The target is a TraK domain-containing protein from Arsenophonus nasoniae.

Target sequence: MNKLLFCLSFMLISTSIRAESLTVSPHSVVRLSVSNREPNVIAVMNDRIVEANSAAGKLADKKATDSGALIFTTEETTPFSLYIETEKGFGFTVNAIPVKKSQGINVSVMNAEAKADAVAQAWEK

Starting minibinder: DEELDIDDEDLTPDEWPMVFKRLIKRLRKLSKGDKEYRQKRKRLIKKFVIIEDIEDDKEKRRKFKKLVKKFYKLIKEIKKEQ

Predicted structure:
């Protein structure tokens, strides 16, 4: 029993990459728990984040990757709003809930309009 | 053509995409070429793609049940116009 429990713990550590997928409507608000200890990553599938705005001082650091993902840090302990806009004109607001985590989030966002258009095109051919 | 009741059929979330696809194709056949109904079909598809991301199975089922009811309401509307 103890050996099986140790093996499960090892497997959990080995698979600790946390990637989440969200479908988000344009102009909507989504709640996300974000680390206030480590960098957080938000990307938009098949798009590039070109703008990430919050009230002054809420983001301690922010930068974009070559693939158009947003990497940011925060020292906040209370919720704050982060507006994201993409190159293709998709915009949404993150209601960020800071938490003490040793690992930042890694979230992939899909535009609900783009997903619905792809589904409709595939089903109505 | 019986109206589907998800609770009576004990359908699982894995089965809902196929059911929804059949309902959409039925709406398309009944309203082919109508721009207004094409927009209504797209709106229903947008709702479905959001429902698929719901983690709570109870909430997911409740919202899908409402979506299916909207489909049958729209089918009845189209048939009334014919």
């Amino acid at each position: 029993m103890n050996k099986l429990l140790f093996c499960l713990s090892f497997m959990l550590i080995s698979t600790s990459i946390r990637a989440e997928s969200l479908t988000v409507s344009p102009h909507s608000v989504v709640r996300l728990s974000v680390s206030n200890r480590e960098p957080n990553v938000i990307a938009v599938m098949n798009d590039r984040i070109v703008e990430a705005n919050s009230a002054a001082g809420k983001l301690a650091d922010k930068k974009a990757t070559d693939s158009g993902a947003l990497i940011f840090t925060t020292e906040e302990t209370t919720p704050f709003s982060l507006y994201i806009e993409t190159e293709k004109g998709f915009g949404f607001t993150v209601n960020a809930i800071p938490v003490k985590k040793s690992q930042g989030i890694n979230v992939s966002v899909m535009n609900a309009e783009a997903k619905a258009d792809a589904v409709a095109q595939a089903w109505e051919k | 053509d019986e109206e589907l009741d998800i609770d009576d059929e004990d359908l699982t979330p894995d089965e809902w995409p196929m059911v929804f696809k059949r309902l959409i194709k039925r709406l398309r056949k009944l309203s082919k070429g109508d721009k207004e109904y094409r927009q209504k079909r797209k709106r229903l598809i947008k709702k479905f793609v959001i429902i698929e991301d719901i983690e709570d199975d109870k909430e997911k089922r409740r919202k899908f049940k409402k979506l299916v009811k909207k489909f049958y309401k729209l089918i009845k509307e189209i048939k009334k116009e014919q």

All structures and changes in binding described here are computed, with none of them measured.

Bearing K69→R, the binder is predicted to hold the target about as strongly as the starting design, our first incumbent. The position lies in the binder's third helix, where neither lysine nor arginine keeps up any contact with the target. The positive charge is conserved too, and K69 stays.

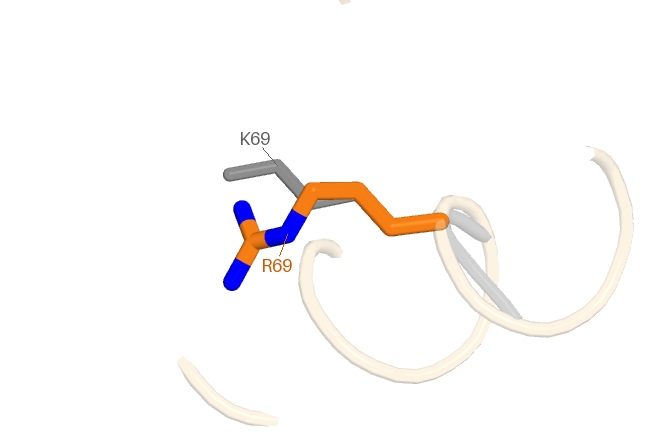
K69→R, with the old binder laid onto the new pose and the old side chain gray, the new one orange, and no target residue (otherwise blue) near enough to draw. Dashes in these pictures mark polar contacts in a single prediction; the discussion ignores those that don't recur across predictions.

If the binder takes on V49→I, binding will likely weaken. In the incumbent, this second-helix valine rests against the target's K115. Isoleucine adds just one carbon, yet the variant cannot be placed reliably on the target. The fit may be too snug for a larger side chain.

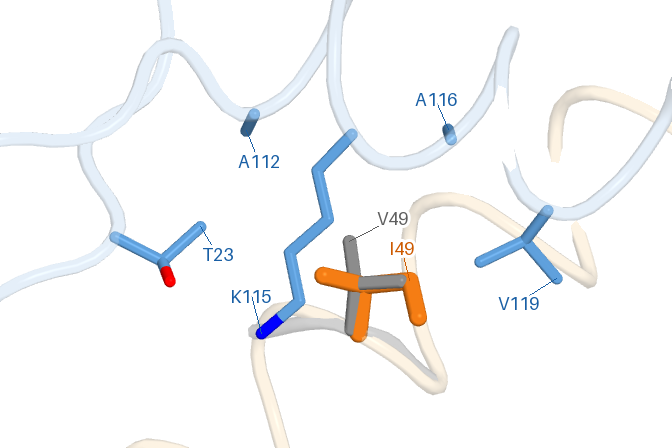
V49→I laid onto the earlier design's pose, near target residues A112, K115, A116 and V119.

With R28→H, in the first helix, predicted binding improves. The arginine lay against the target's E124 and hydrogen-bonded to its backbone, whereas histidine only grazes that residue. The contacts don't explain the gain, though a shorter side chain may cost less to hold still. This variant becomes the incumbent.

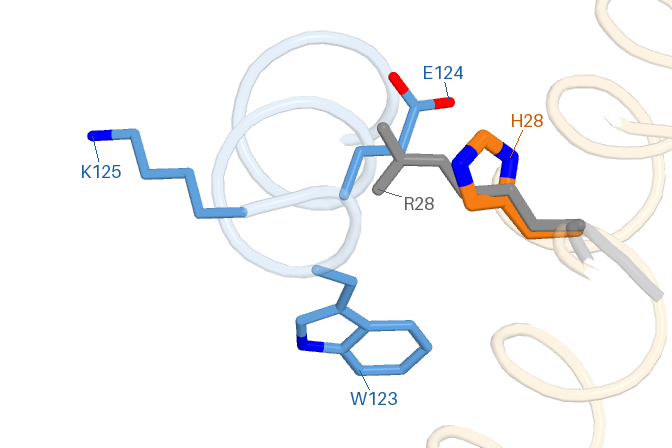
R28→H beside target residues W123, E124 and K125.

What K46→R does, basically, is leave predicted binding as it was. Both side chains reach from the second helix to lie against the target's A112 and E113, forming a salt bridge with the glutamate. One long, positive residue seems to stand in for the other, so the incumbent is kept.

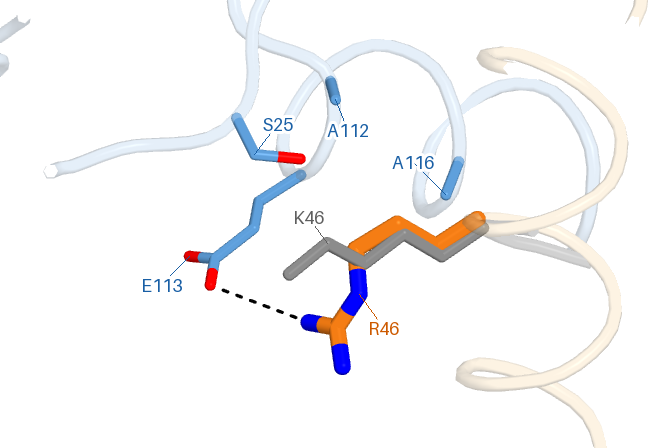
K46→R with target residues A112, E113 and A116.

Carrying K21→Y, the binder is expected to bind far less strongly. This first-helix lysine lies against the target's W123, and a lysine can offer a tryptophan both a flexible carbon chain and a charge attracted to its ring. Tyrosine has neither, which may be why the model finds no convincing placement for this variant.

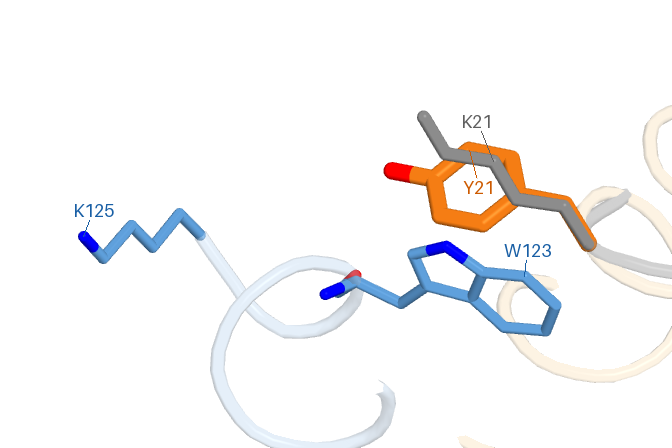
K21→Y laid onto the earlier design's pose, near target residues W123 and K125.

Give the binder K46→V, and its grip will likely tighten. The lysine's salt bridge to target E113 and its contact with A112 disappear, while valine settles against A116. A compact nonpolar group plausibly suits that small alanine, and exposed salt bridges often earn little because water competes for both charges. V46 joins H28 in the incumbent.

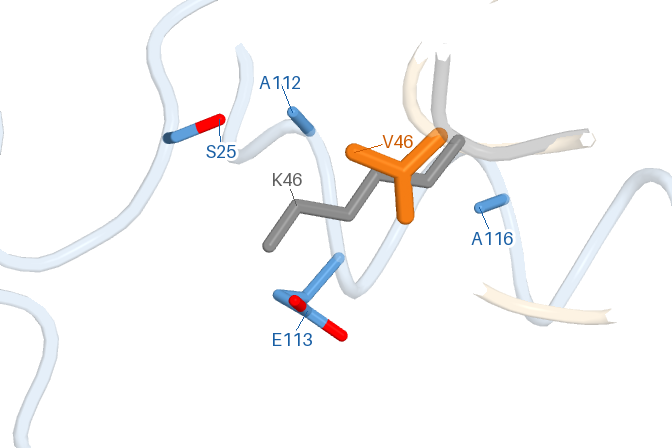
K46→V among target residues A112, E113 and A116.

For E81→A, computed binding stays level with the incumbent's. The position is near the end of the third helix and has no lasting contact with the target in either form. Elsewhere, the binder's D53 nestles against target T23, without evident benefit. The incumbent stands.

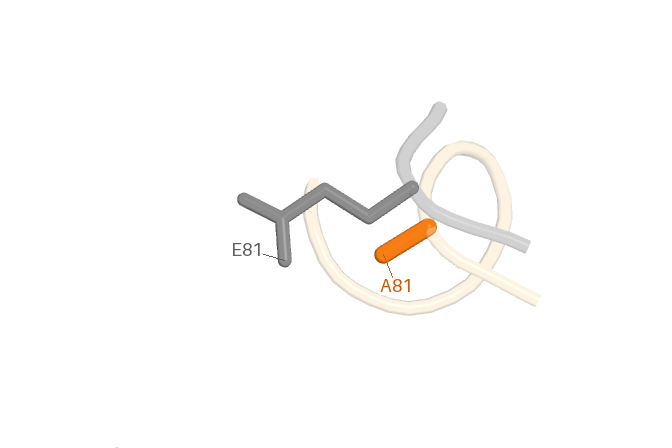
E81→A, with no target residue close enough to show.

The predicted effect of K21→L is a large drop in binding. Leucine still touches the target's W123, as lysine did, so a greasy contact alone is evidently not enough. The lysine's charge or its slender reach may be what matters, and it stays.

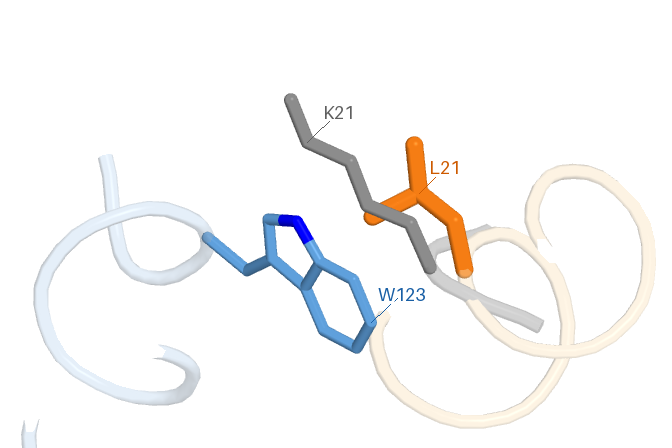
K21→L next to the target's W123.

Bearing D53→L, the binder is predicted to hold on less strongly. This second-helix aspartate hydrogen-bonds to both the backbone and the side chain of T23, on a target strand. Leucine can only lean against T23, and the binder's I50 also loses touch with target A112. The missing hydrogen bonds are the likely cost, so D53 is retained.

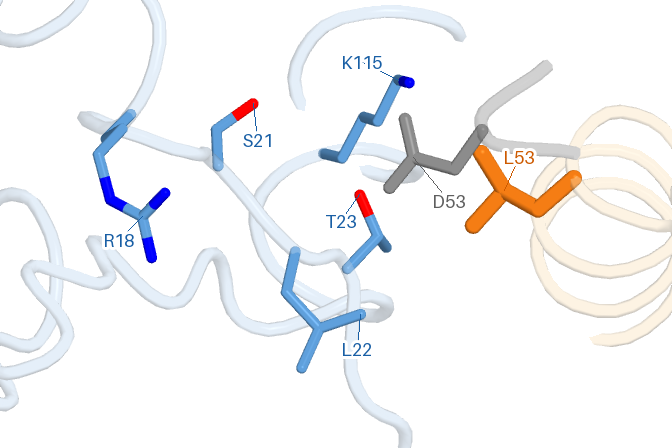
D53→L with target residues L22, T23 and K115.

If the binder takes on K21→F, binding will likely suffer badly. Phenylalanine meets the target's W123, but the binder's F48 loses its own contact with that tryptophan. Tyrosine, leucine and phenylalanine all remove the charge and add bulk, and either difference could account for their shared result.

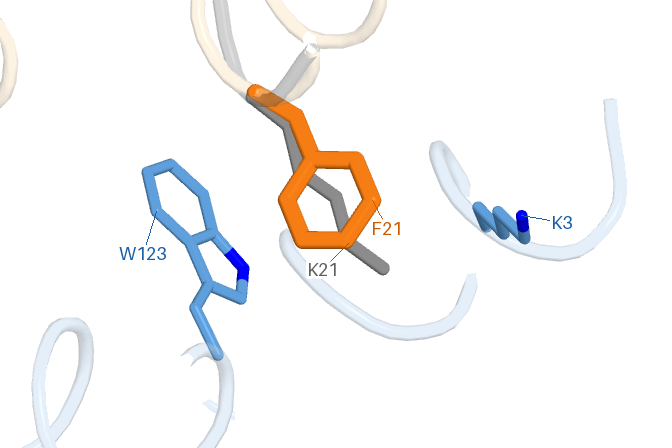
K21→F near target residues K3 and W123, with the old binder laid onto the new pose.

With D14→E, predicted binding is essentially unchanged. Neither acid engages the target steadily from this spot in the first helix. The binder's D53 again draws up against target T23 to no apparent advantage, and the incumbent keeps D14.

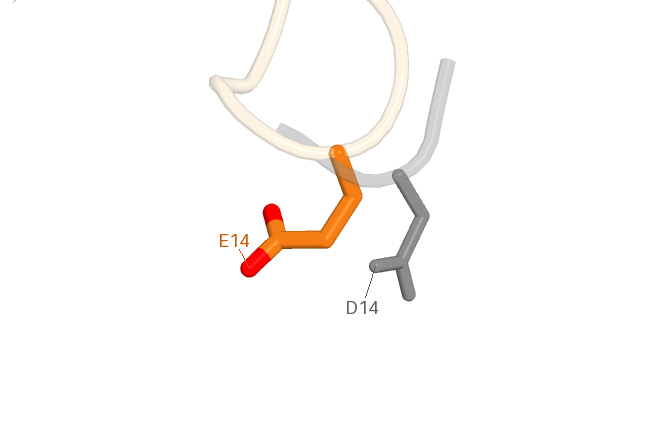
D14→E, too far from the target for any of its residues to be drawn.

What K42→H does, in the model, is leave binding about where it was. From the second helix, lysine forms salt bridges with the target's E113 and D117. Histidine instead hydrogen-bonds to E113 and rests against A116 and D117. The two ways of meeting this acidic patch appear to be an even trade, and K42 remains.

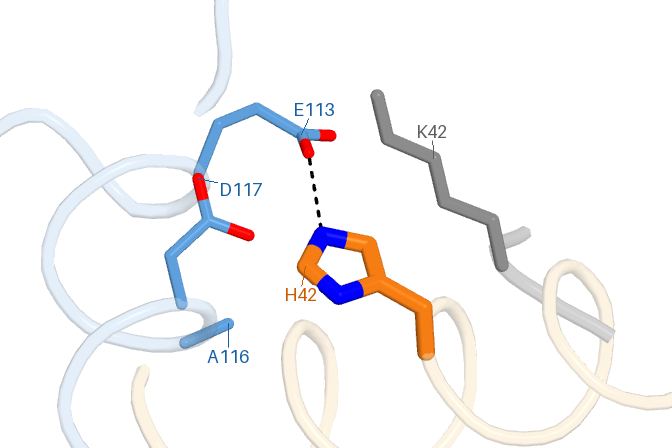
K42→H facing target residues E113, A116 and D117.

Carrying V49→N, the binder is expected to bind much more weakly. The incumbent's valine sits against target A112 and K115, while the asparagine variant has no dependable docked position. A polar amide is probably a poor partner for a methyl group and the carbon stem of a lysine. Together with the isoleucine result, this suggests that both size and nonpolar character matter here.

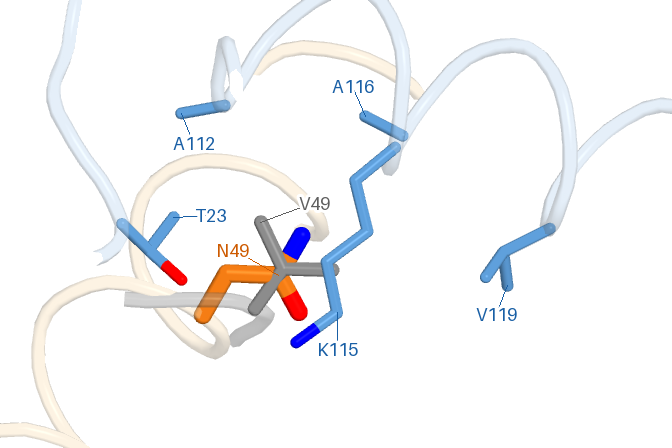
V49→N near target residues A112, K115, A116 and V119.

Give the binder I24→V, and binding will likely strengthen. The smaller side chain keeps this first-helix position in contact with the target's W123, and the binder's H28 gains a hydrogen bond to target E124. Trimming one carbon may let the helix settle into a better position. V24 is carried into the new incumbent.

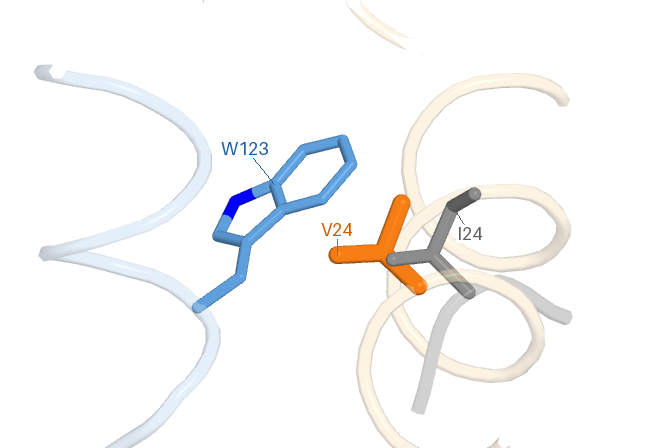
I24→V against the target's W123.

For V46→M, V49→I and D53→E together, computed binding deteriorates. Methionine adds target A112 to the valine's contacts with E113 and A116. I49 keeps K115 but trades A112 for T23 and A116, and E53 preserves the hydrogen bonds to T23 while losing aspartate's salt bridge to K115.

The binder's I50 also shifts from target A112 to T23, H28 loses its hydrogen bond to E124, and F48 leaves W123. Larger side chains along the second helix may be nudging the whole binder out of place. V49→I was unfavorable alone, but the blame here cannot be apportioned, and none of the three is kept.

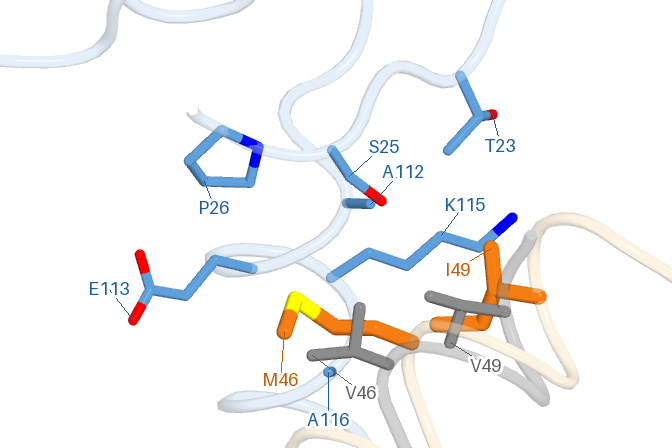
V49→I and V46→M with target residues T23, A112, E113, K115 and A116.

The combination of Q39→R, V46→T and I50→L reduces predicted binding. Position 39, in the second helix, stays clear of the target. Threonine touches target A112 in place of valine's E113 and A116, while L50 keeps A112 and also reaches T23. The binder loses both H28's hydrogen bond to E124 and D53's salt bridge to K115. A polar hydroxyl at 46 may suit this patch less well, though this variant doesn't isolate it. The incumbent holds.

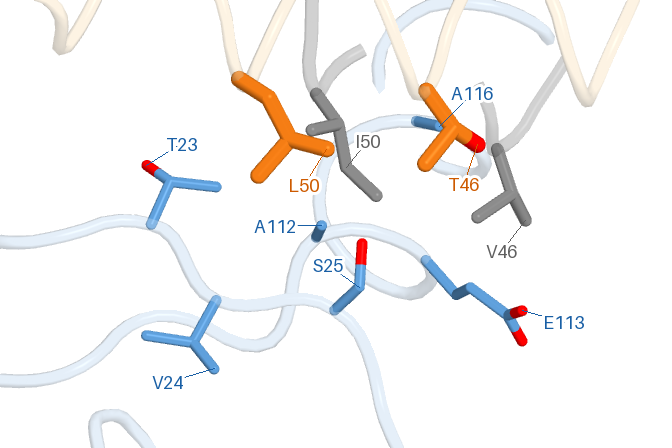
V46→T and I50→L near target residues T23, A112, E113 and A116.

Bearing R41→K, I50→L and E81→A, the binder is predicted to bind more strongly. In the second helix, K41 maintains the arginine's salt bridge to target E124, and L50 again spans T23 and A112, where isoleucine touched only A112. A81 remains away from the target, and the binder's V24 gains contact with E124.

E81→A made little difference alone, which points toward the other two mutations. Leucine's wider reach is a plausible contributor, but it also appeared in the previous, less favorable variant, so the credit stays shared. All three enter the incumbent.

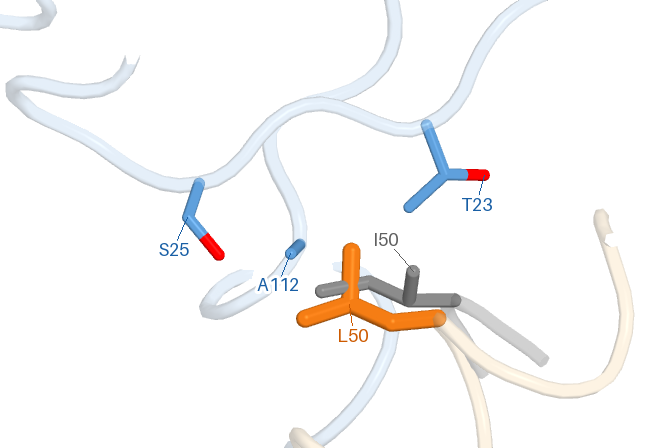
I50→L with target residues T23, S25 and A112.

If the binder takes on K21→Y, H28→N and I45→F, binding will likely be severely impaired. Y21 still touches target W123, and N28 keeps a hydrogen bond to E124 but no longer lies against it. In the second helix, I45 fitted against the target's A116, V119 and A120, and the bulkier phenylalanine misses V119. The binder's V24 also loses E124, and its K25 loses W123. K21→Y was very costly by itself and could explain much of this, leaving the other two hard to judge.

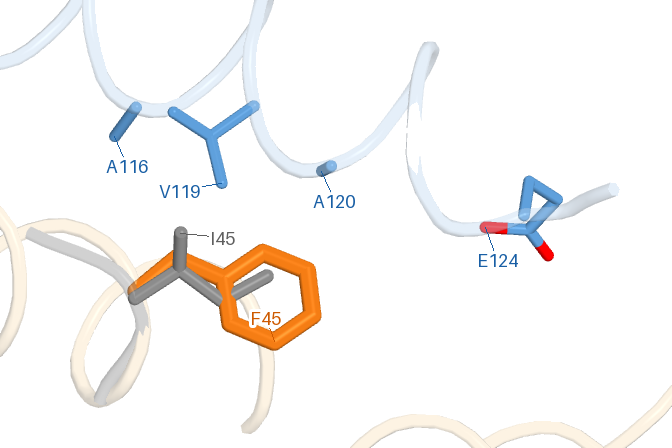
I45→F beside target residues A116, V119, A120 and E124.

The best design overall is therefore the incumbent carrying I24→V, R28→H, R41→K, K46→V, I50→L and E81→A. It is predicted to bind far more strongly than the starting design, with a confidently modelled interface.

Final sequence: DEELDIDDEDLTPDEWPMVFKRLVKRLHKLSKGDKEYRQKKKRLIVKFVLIEDIEDDKEKRRKFKKLVKKFYKLIKEIKKAQ

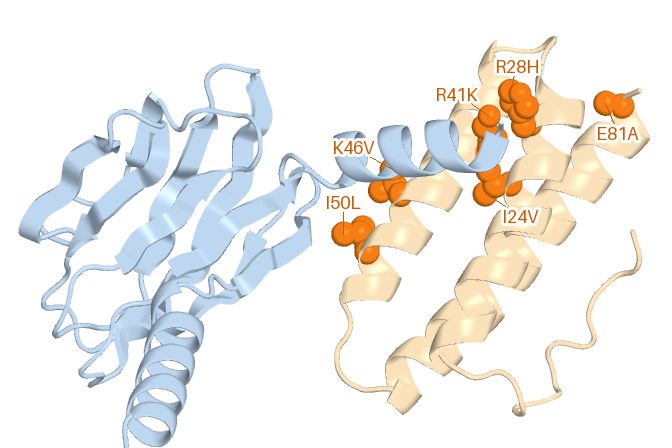
The final complex, with the target pale blue, the binder pale orange and the side chains that differ from the start as orange spheres.

The predictions favor a binder that follows the target's helical stretch from A112 to E124 and also holds its strand at T23. At one end, the binder's F20, K21, V24, K25 and F48 gather around W123. Lysine is strongly preferred at 21 over the aromatic and leucine replacements tried, and valine beats isoleucine at 24. The neighboring target E124 is served by histidine at 28 and a positive side chain at 41.

Along the target's alanine-rich face, the models favor modest nonpolar side chains: I45 against A116, V119 and A120, V46 against E113 and A116, and V49 against A112, K115 and A116. Position 49 is particularly choosy, so avoid enlarging it or making it polar. A salt bridge from 46 appears dispensable, while either lysine or histidine at 42 can meet the target's nearby acids.

At the other end, the favored design has L50 spanning target T23 and A112, and an aspartate at 53 that hydrogen-bonds to T23 and pairs with K115. Avoid trading that polar anchor for a hydrophobic residue, and expect little from changes like those at binder positions 14, 69 and 81, away from the interface.